User: What surface does this nanobody (VHH) cover on its target, a bacterial BrnT family toxin?

Target: MSAFEYDEAKSQANLEKHGISFSDAQAIWADPDALEVQARSEDEPRFLVIGMIGQKHWSAVVTYRGTITRLISVRRSRKSEVYLYES

Starting binder: QVQLVETGGGLVQPGGSLKLSCAASGSTSRISIMGWYRQAPGKQRELVATMNRLGNVLSEDSVKGRFTISRDNAKNTVYLQMNSLKPEDTAVYYCNAKVRGKRLDEYWGQGTQVTVSS

Modelled complex:
């Protein structure tokens, strides 16, 4: 089970903007069909993890620091991301 | 590993039609998305059309209404019917397949030349 880290102030901002805290967003990793794709980044490599919580698709931008997953942002999945997730 | 083999390219006059085929072989059981990209001389490779295993299509706006993607999952084959061809459709057309795991592994064909010229 991976450990997570994140900025608490950013988690609160994400809840206000996108309707989910980073704590609750960790449920994406309970989806056995969660899909990781490489995201665009200028500096540190970033990844998009697409998964379901209940009947909703969520996309999390993350970076990895060793075995620790750092949550950067989480939002409802876009149609193109759902397209990739559905197989 | 997945190998992709394209057929159906060639020379055609403006307004003409071509049908491209791409057959996948090898470890094909987890292919989720198949489709077509193209690259014109001096340009970056761009999406033309893809289809996921459920039959949902993603395509470039400039080809909608002229190009139709179809897929035979039993044969692991994807087709591109290209109608009303224009000189700006001239490019090498590449087959692409994405194989599902924790991530999508991507495979490319060698490409087939499509030339639209009078």
């Amino acid at each position: 089970m991976s450990a997570f880290e994140y900025d608490e102030a950013k988690s609160q901002a994400n809840l206000e903007k996108h309707g989910i805290s980073f704590s609750d967003a960790q449920a994406i990793w309970a989806d056995p069909d969660a899909l990781e794709v490489q995201a665009r980044s200028e500096d540190e490599p970033r990844f998009l993890v697409i998964g379901m919580i209940g009947q909703k698709h969520w996309s999390a931008v993350v970076t990895y620091r060793g075995t620790i997953t750092r949550l950067i942002s989480v939002r409802r999945s876009r149609k193109s991301e759902v397209y990739l997730y559905e197989s | 590993q997945v190998q992709l083999v394209e057929t159906g390219g060639g020379l055609v006059q403006p307004g003409g039609s071509l049908k491209l085929s791409c057959a996948a072989s090898g470890s094909t059981s987890r292919i989720s998305i198949m489709g077509w990209y193209r690259q014109a001389p001096g340009k970056q490779r761009e999406l033309v059309a893809t289809m996921n295993r459920l039959g949902n299509v993603l395509s470039e706006d400039s080809v909608k209404g002229r190009f139709t993607i179809s897929r035979d999952n039993a044969k692991n084959t994807v087709y591109l019917q290209m109608n009303s061809l224009k000189p700006e459709d001239t490019a090498v057309y590449y087959c692409n397949a994405k194989v599902r795991g924790k991530r999508l592994d991507e495979y490319w064909g060698q490409g087939t030349q499509v030339t639209v010229s009078s």

Advisor: It covers the target's helical C-terminal end and a neighboring patch of beta strands. The binder's CDR1 and CDR2 loops gather around target Tyr83, Leu84, Glu86 and Ser87, while CDR3 reaches across to target Leu35, Glu36 and Phe47. Numbering runs sequentially along each chain, with no antibody scheme. All structures and binding effects here come from computed models, not measurements.

User: What does R103D do in CDR3?

Advisor: R103D is predicted to diminish binding sharply. Binder Arg103 rests against target Glu36 and Phe47 and forms a salt bridge with that glutamate. With aspartate, no reliable bound arrangement emerges. A short, negative side chain probably gives up the packing and repels Glu36 as well. The starting design remains the baseline.

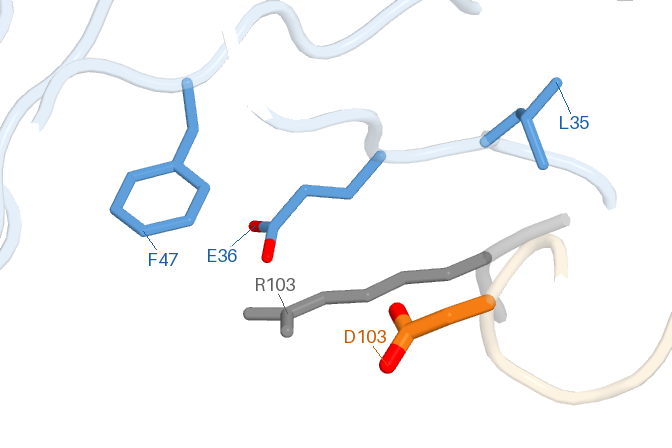
R103D with target Leu35, Glu36 and Phe47, showing the old side chain in gray, the new one in orange and target residues in blue. Dashes in these pictures mark polar contacts in a single prediction; the description keeps to bonds found in a majority of the models.

User: And L104G, next door?

Advisor: This mutation is predicted to be strongly deleterious. Binder Leu104 lies against target Leu35 and Leu84, bridging strand and helix, and the glycine candidate cannot be placed with confidence. Removing the side chain likely empties a hydrophobic patch and loosens the loop.

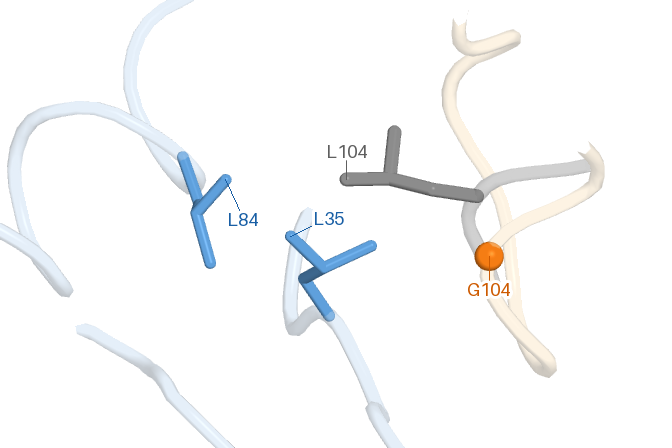
L104G laid onto the baseline's pose, with target Leu35 and Leu84.

User: How about V57I in CDR2?

Advisor: V57I is predicted to be neutral. Valine and isoleucine both only graze target Tyr83, so the extra carbon seems to find little to do. The baseline keeps Val57.

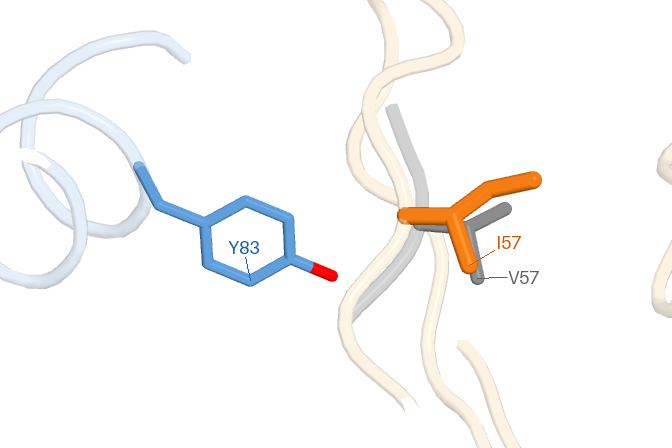
V57I beside target Tyr83.

User: What happens with R103I?

Advisor: It is predicted to diminish binding, and its placement on the target is uncertain. Isoleucine is hydrophobic and could in principle suit target Phe47, but it cannot replace the salt bridge to Glu36. Since both an acidic and a nonpolar replacement lose ground, arginine's reach and positive charge probably matter here.

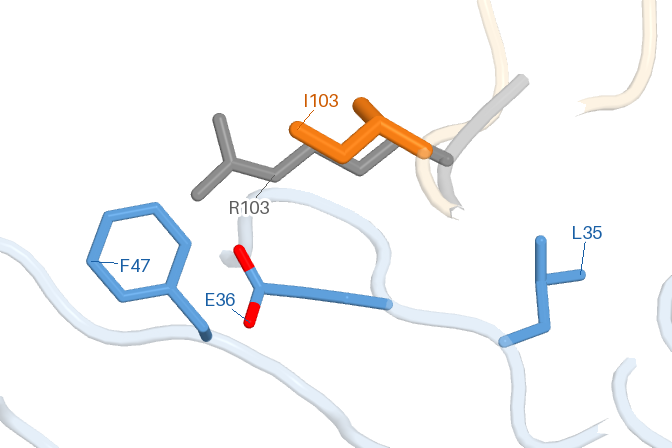
R103I with target Leu35, Glu36 and Phe47.

User: What about L54R/N56R in CDR2?

Advisor: The pair is predicted to boost binding and becomes the baseline. Binder Leu54 only brushes target Glu86, whereas Arg54 settles against it. Binder Arg56 keeps Asn56's contact with target Tyr83 and replaces a hydrogen bond to Glu86 with a salt bridge. Binder Asn52 also gains hydrogen bonds to target Glu86 and the Tyr83 backbone. Positive charge around the glutamate plausibly helps, though neither mutation can be credited alone.

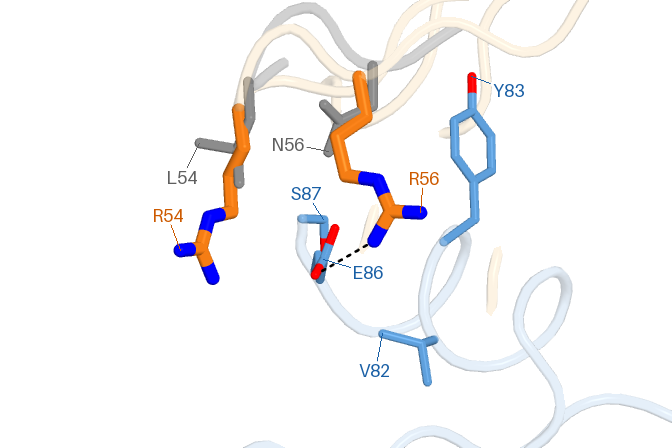
L54R/N56R with target Val82, Tyr83, Glu86 and Ser87.

User: From there, how does S32T/R56P/G101L/K102R fare?

Advisor: It is predicted to be highly deleterious, with no dependable complex. In the baseline, binder Ser32 touches target Ser87, binder Gly101 skims target Leu35, and binder Lys102 pairs backbones with target Glu36. Proline removes Arg56's charge and constrains CDR2, while replacing glycine may strain CDR3. Any of these mutations could contribute.

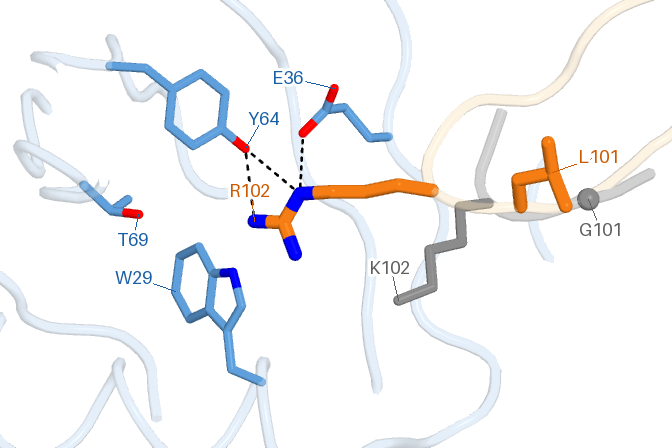
G101L/K102R with target Trp29, Glu36, Tyr64 and Thr69.

User: And R100K alone, in CDR3?

Advisor: R100K is predicted to diminish binding. Binder Arg100 lies against target Leu35 and hydrogen bonds to the backbones of Asp33 and Tyr85. Lysine retains the Leu35 and Tyr85 contacts but misses Asp33. Although new contacts appear elsewhere, binder Asn52 loses its side-chain hydrogen bonds and Arg54 its packing with target Glu86. Those losses may outweigh the gains, and the baseline stands.

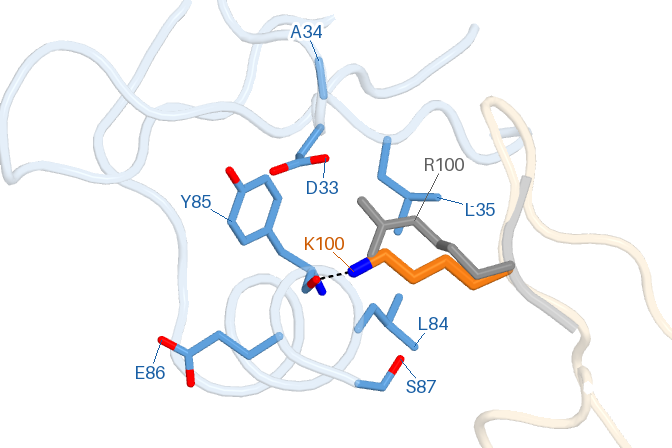
R100K with target residues including Asp33, Leu35 and Tyr85.

User: What does R54Q/R56L do?

Advisor: This candidate is predicted to be deleterious. Binder Gln54 only skims target Glu86 and Ser87. Binder Leu56 makes a backbone hydrogen bond to target Tyr83, but the Glu86 salt bridge is gone, as are binder Asn52's side-chain hydrogen bonds. That fits a preference for positive charge near Glu86, without showing which arginine matters more.

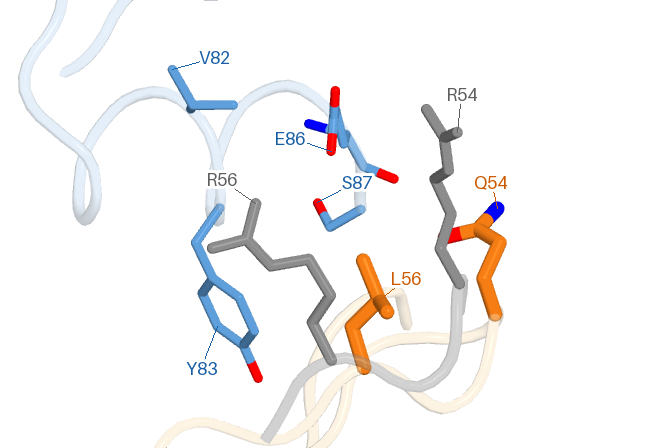
R54Q/R56L with target Val82, Tyr83, Glu86 and Ser87.

User: How about I33V/R56L/L58R/R103H?

Advisor: Together they are predicted to diminish binding greatly, leaving no convincing bound model. Binder Ile33 and Leu58 normally flank target Tyr83; here one shrinks and the other becomes charged. The arginines that pair with target Glu86 and Glu36 also disappear. Both parts of the interface probably suffer, but the effects cannot be separated.

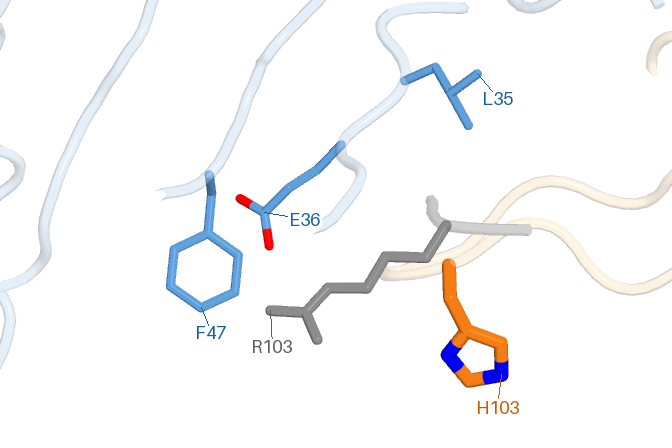
R103H with target Leu35, Glu36 and Phe47.

User: What about N52Y/V57I/L58F/R100L?

Advisor: That set is predicted to be strongly deleterious, and the binder finds no trustworthy position. Aromatic rings replacing binder Asn52 and Leu58 may crowd target Tyr83, while leucine cannot reproduce Arg100's hydrogen bonds to the target backbone. V57I, neutral alone in the starting design, is a less likely cause.

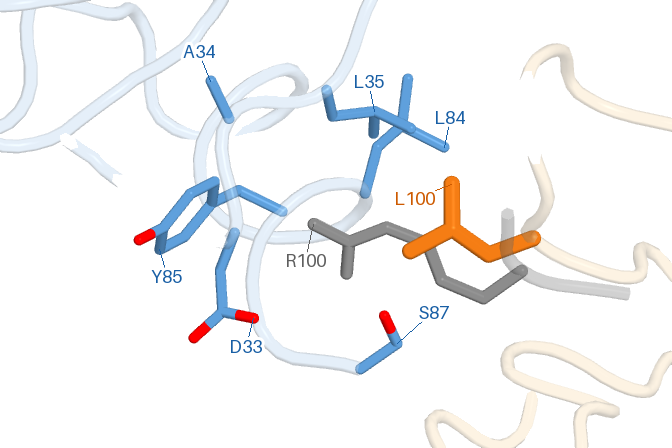
R100L laid onto the baseline's pose, with target residues including Asp33, Leu35 and Tyr85.

User: And S32Y/N52Y/R54Y/R100E?

Advisor: This combination is predicted to diminish binding severely. No reliable complex is available to inspect, but the tyrosines add bulky rings where the baseline meets target Tyr83, Glu86 and Ser87. Glutamate also cannot donate the hydrogen bonds that binder Arg100 offers the target backbone. Either problem could contribute.

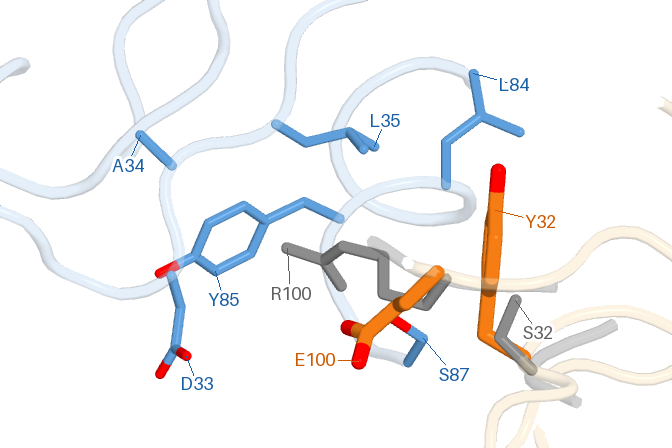
S32Y/R100E laid onto the baseline's pose, with target residues including Asp33, Tyr85 and Ser87.

User: What is the outcome for L58M/R100K?

Advisor: It is predicted to be deleterious. Binder Met58 keeps the target Tyr83 contact and adds Ser80. Binder Lys100 bonds to the backbones of target Tyr85 and Ser87 but not Asp33, and binder Lys98 meets target Leu84. Yet binder Asn52 and Arg54 lose the same contacts as with R100K alone, which may explain why the wider coverage does not pay.

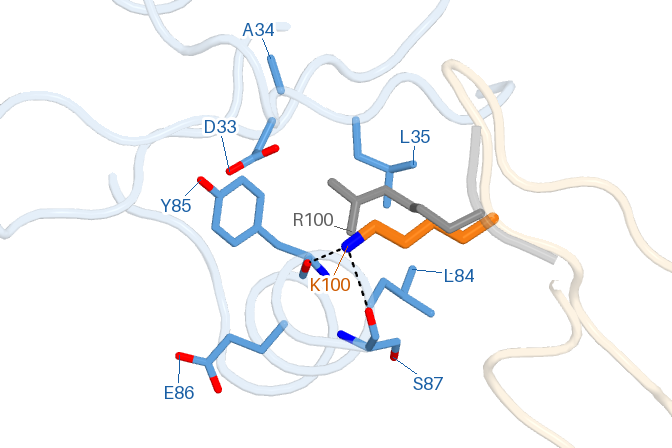
R100K with target residues including Leu35, Tyr85 and Ser87.

User: What about T50A/N52D/L58M/R100K?

Advisor: This candidate is predicted to boost binding greatly and becomes the baseline. Binder Ala50 and Asp52 give up side-chain hydrogen bonds but keep their backbone bonds to target Tyr83, and Asp52 now rests against target Ser87. Binder Met58 spreads over target Lys79, Ser80 and Tyr83, while binder Lys100 bonds to the backbones of target Leu84, Tyr85 and Ser87. Lysine's charge plausibly suits the exposed carbonyls at this helix end. Binder Arg54 trades packing for a bond to the target Glu86 backbone.

Since L58M/R100K alone loses ground, adding T50A/N52D makes the difference in this setting, perhaps by letting CDR2 seat differently. Their individual shares are unknown.

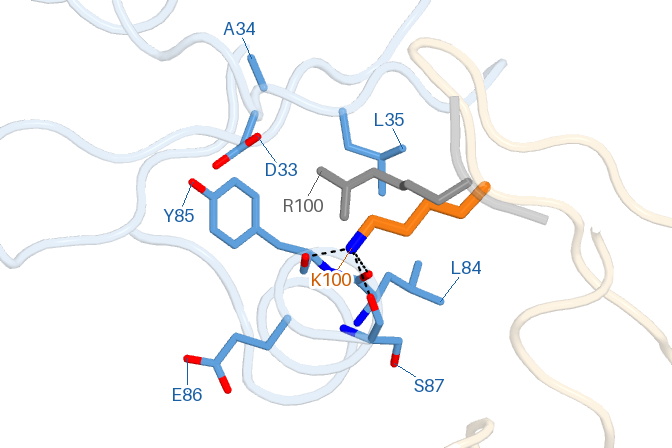
R100K with target residues including Leu35, Leu84, Tyr85 and Ser87.

User: How does R54F/R56K/R103Y/L104Y compare with that?

Advisor: It is predicted to be highly deleterious, with no credible placement. Binder Arg54 and Arg56 engage target Glu86 in the baseline, while binder Arg103 meets target Glu36 and binder Leu104 meets target Val37 and Leu84. The aromatic replacements remove positive charge near both glutamates and may be too bulky along the strand, though no single cause is isolated.

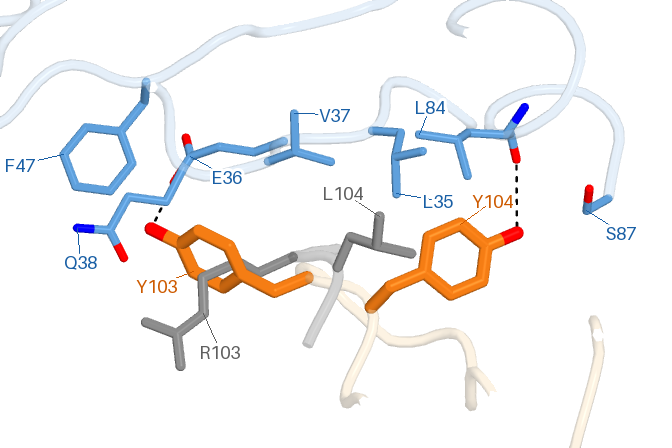
R103Y/L104Y with target residues including Glu36, Val37, Phe47 and Leu84.

User: What does D105E do in CDR3?

Advisor: D105E is predicted to be beneficial and joins the baseline. Neither aspartate nor glutamate makes a steady target contact here. Binder Lys100 loses its packing with target Tyr85, and binder Leu104 with target Leu84, so the contacts do not explain the gain.

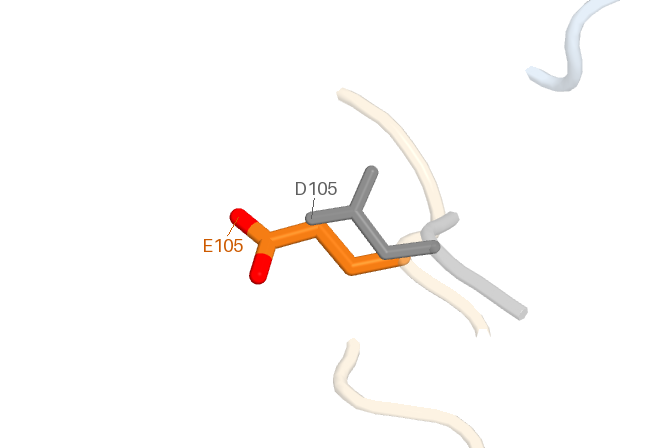
D105E, with no target residue close enough to be drawn.

User: And L104N?

Advisor: L104N is predicted to diminish binding sharply, and the bound arrangement becomes uncertain. Binder Leu104 now nestles against target Leu35 and Val37 while pairing backbones with Glu36. Asparagine is similar in size but polar. Together with the glycine result, this suggests that the position needs hydrophobic bulk.

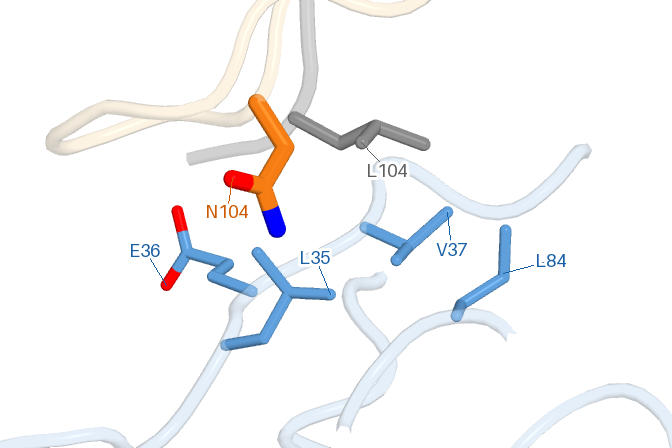
L104N laid onto the baseline's pose, with target Leu35, Glu36, Val37 and Leu84.

User: What happens with D52N/K102G?

Advisor: The pair is predicted to be strongly deleterious and gives no dependable complex. Binder Asp52 contacts target Tyr83 and Ser87, and binder Lys102 pairs backbones with target Glu36. Glycine could still make that bond, but its flexibility may unsettle CDR3. Losing Asp52's charge may matter too, and this candidate cannot distinguish the two.

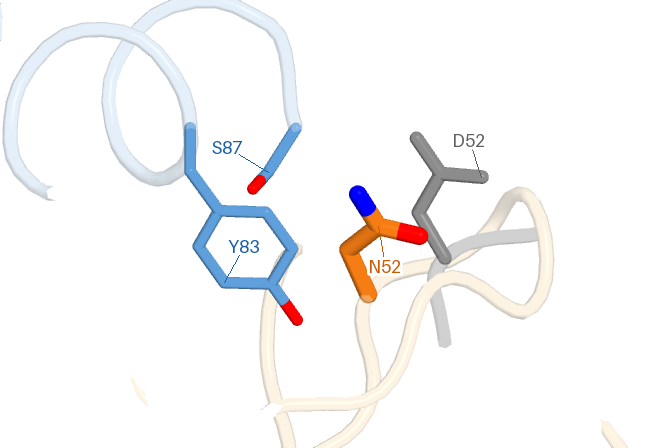
D52N with target Tyr83 and Ser87.

User: Which design comes out best overall?

Advisor: The one carrying T50A/N52D/L54R/N56R/L58M/R100K/D105E. These mutations are predicted to boost binding greatly over the start, and the interface is modelled with confidence.

Final binder: QVQLVETGGGLVQPGGSLKLSCAASGSTSRISIMGWYRQAPGKQRELVAAMDRRGRVMSEDSVKGRFTISRDNAKNTVYLQMNSLKPEDTAVYYCNAKVKGKRLEEYWGQGTQVTVSS

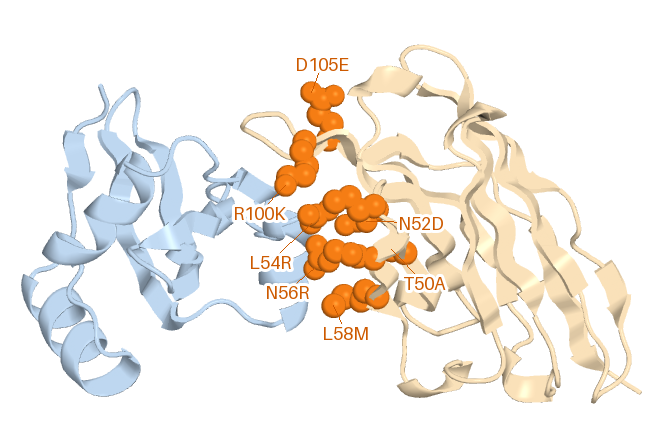
The whole final complex, with the target pale blue, the binder pale orange and side chains that differ from the start as orange spheres.

User: So what does this target want from a binder?

Advisor: The predictions favor holding both the helix end and the adjacent strand. Around target Tyr83, they favor nonpolar packing from binder Ile33 and Met58, with compact Ala50 and Asp52 bonding through their backbones. Target Glu86 appears to want long, positive partners, supplied by binder Arg54 and Arg56. Binder position 100 suits a positive hydrogen bond donor facing the target backbone, although lysine comes out ahead only alongside Ala50, Asp52 and Met58.

Along the strand, the models favor backbone pairing of binder Lys102 and Leu104 with target Glu36, a salt bridge from binder Arg103 to that same glutamate, and Leu104's hydrophobic side chain against target Leu35 and Val37. Binder Glu105 is preferred for reasons the contacts leave open.

The clearest things to avoid are an acidic or nonpolar replacement for binder Arg103 and a tiny or polar one for Leu104. Less certainly, because the mutations come in groups, the predictions also disfavor stripping positive charge from binder positions 54 and 56, crowding CDR2 with aromatic rings, and placing proline at 56 or glycine at 102.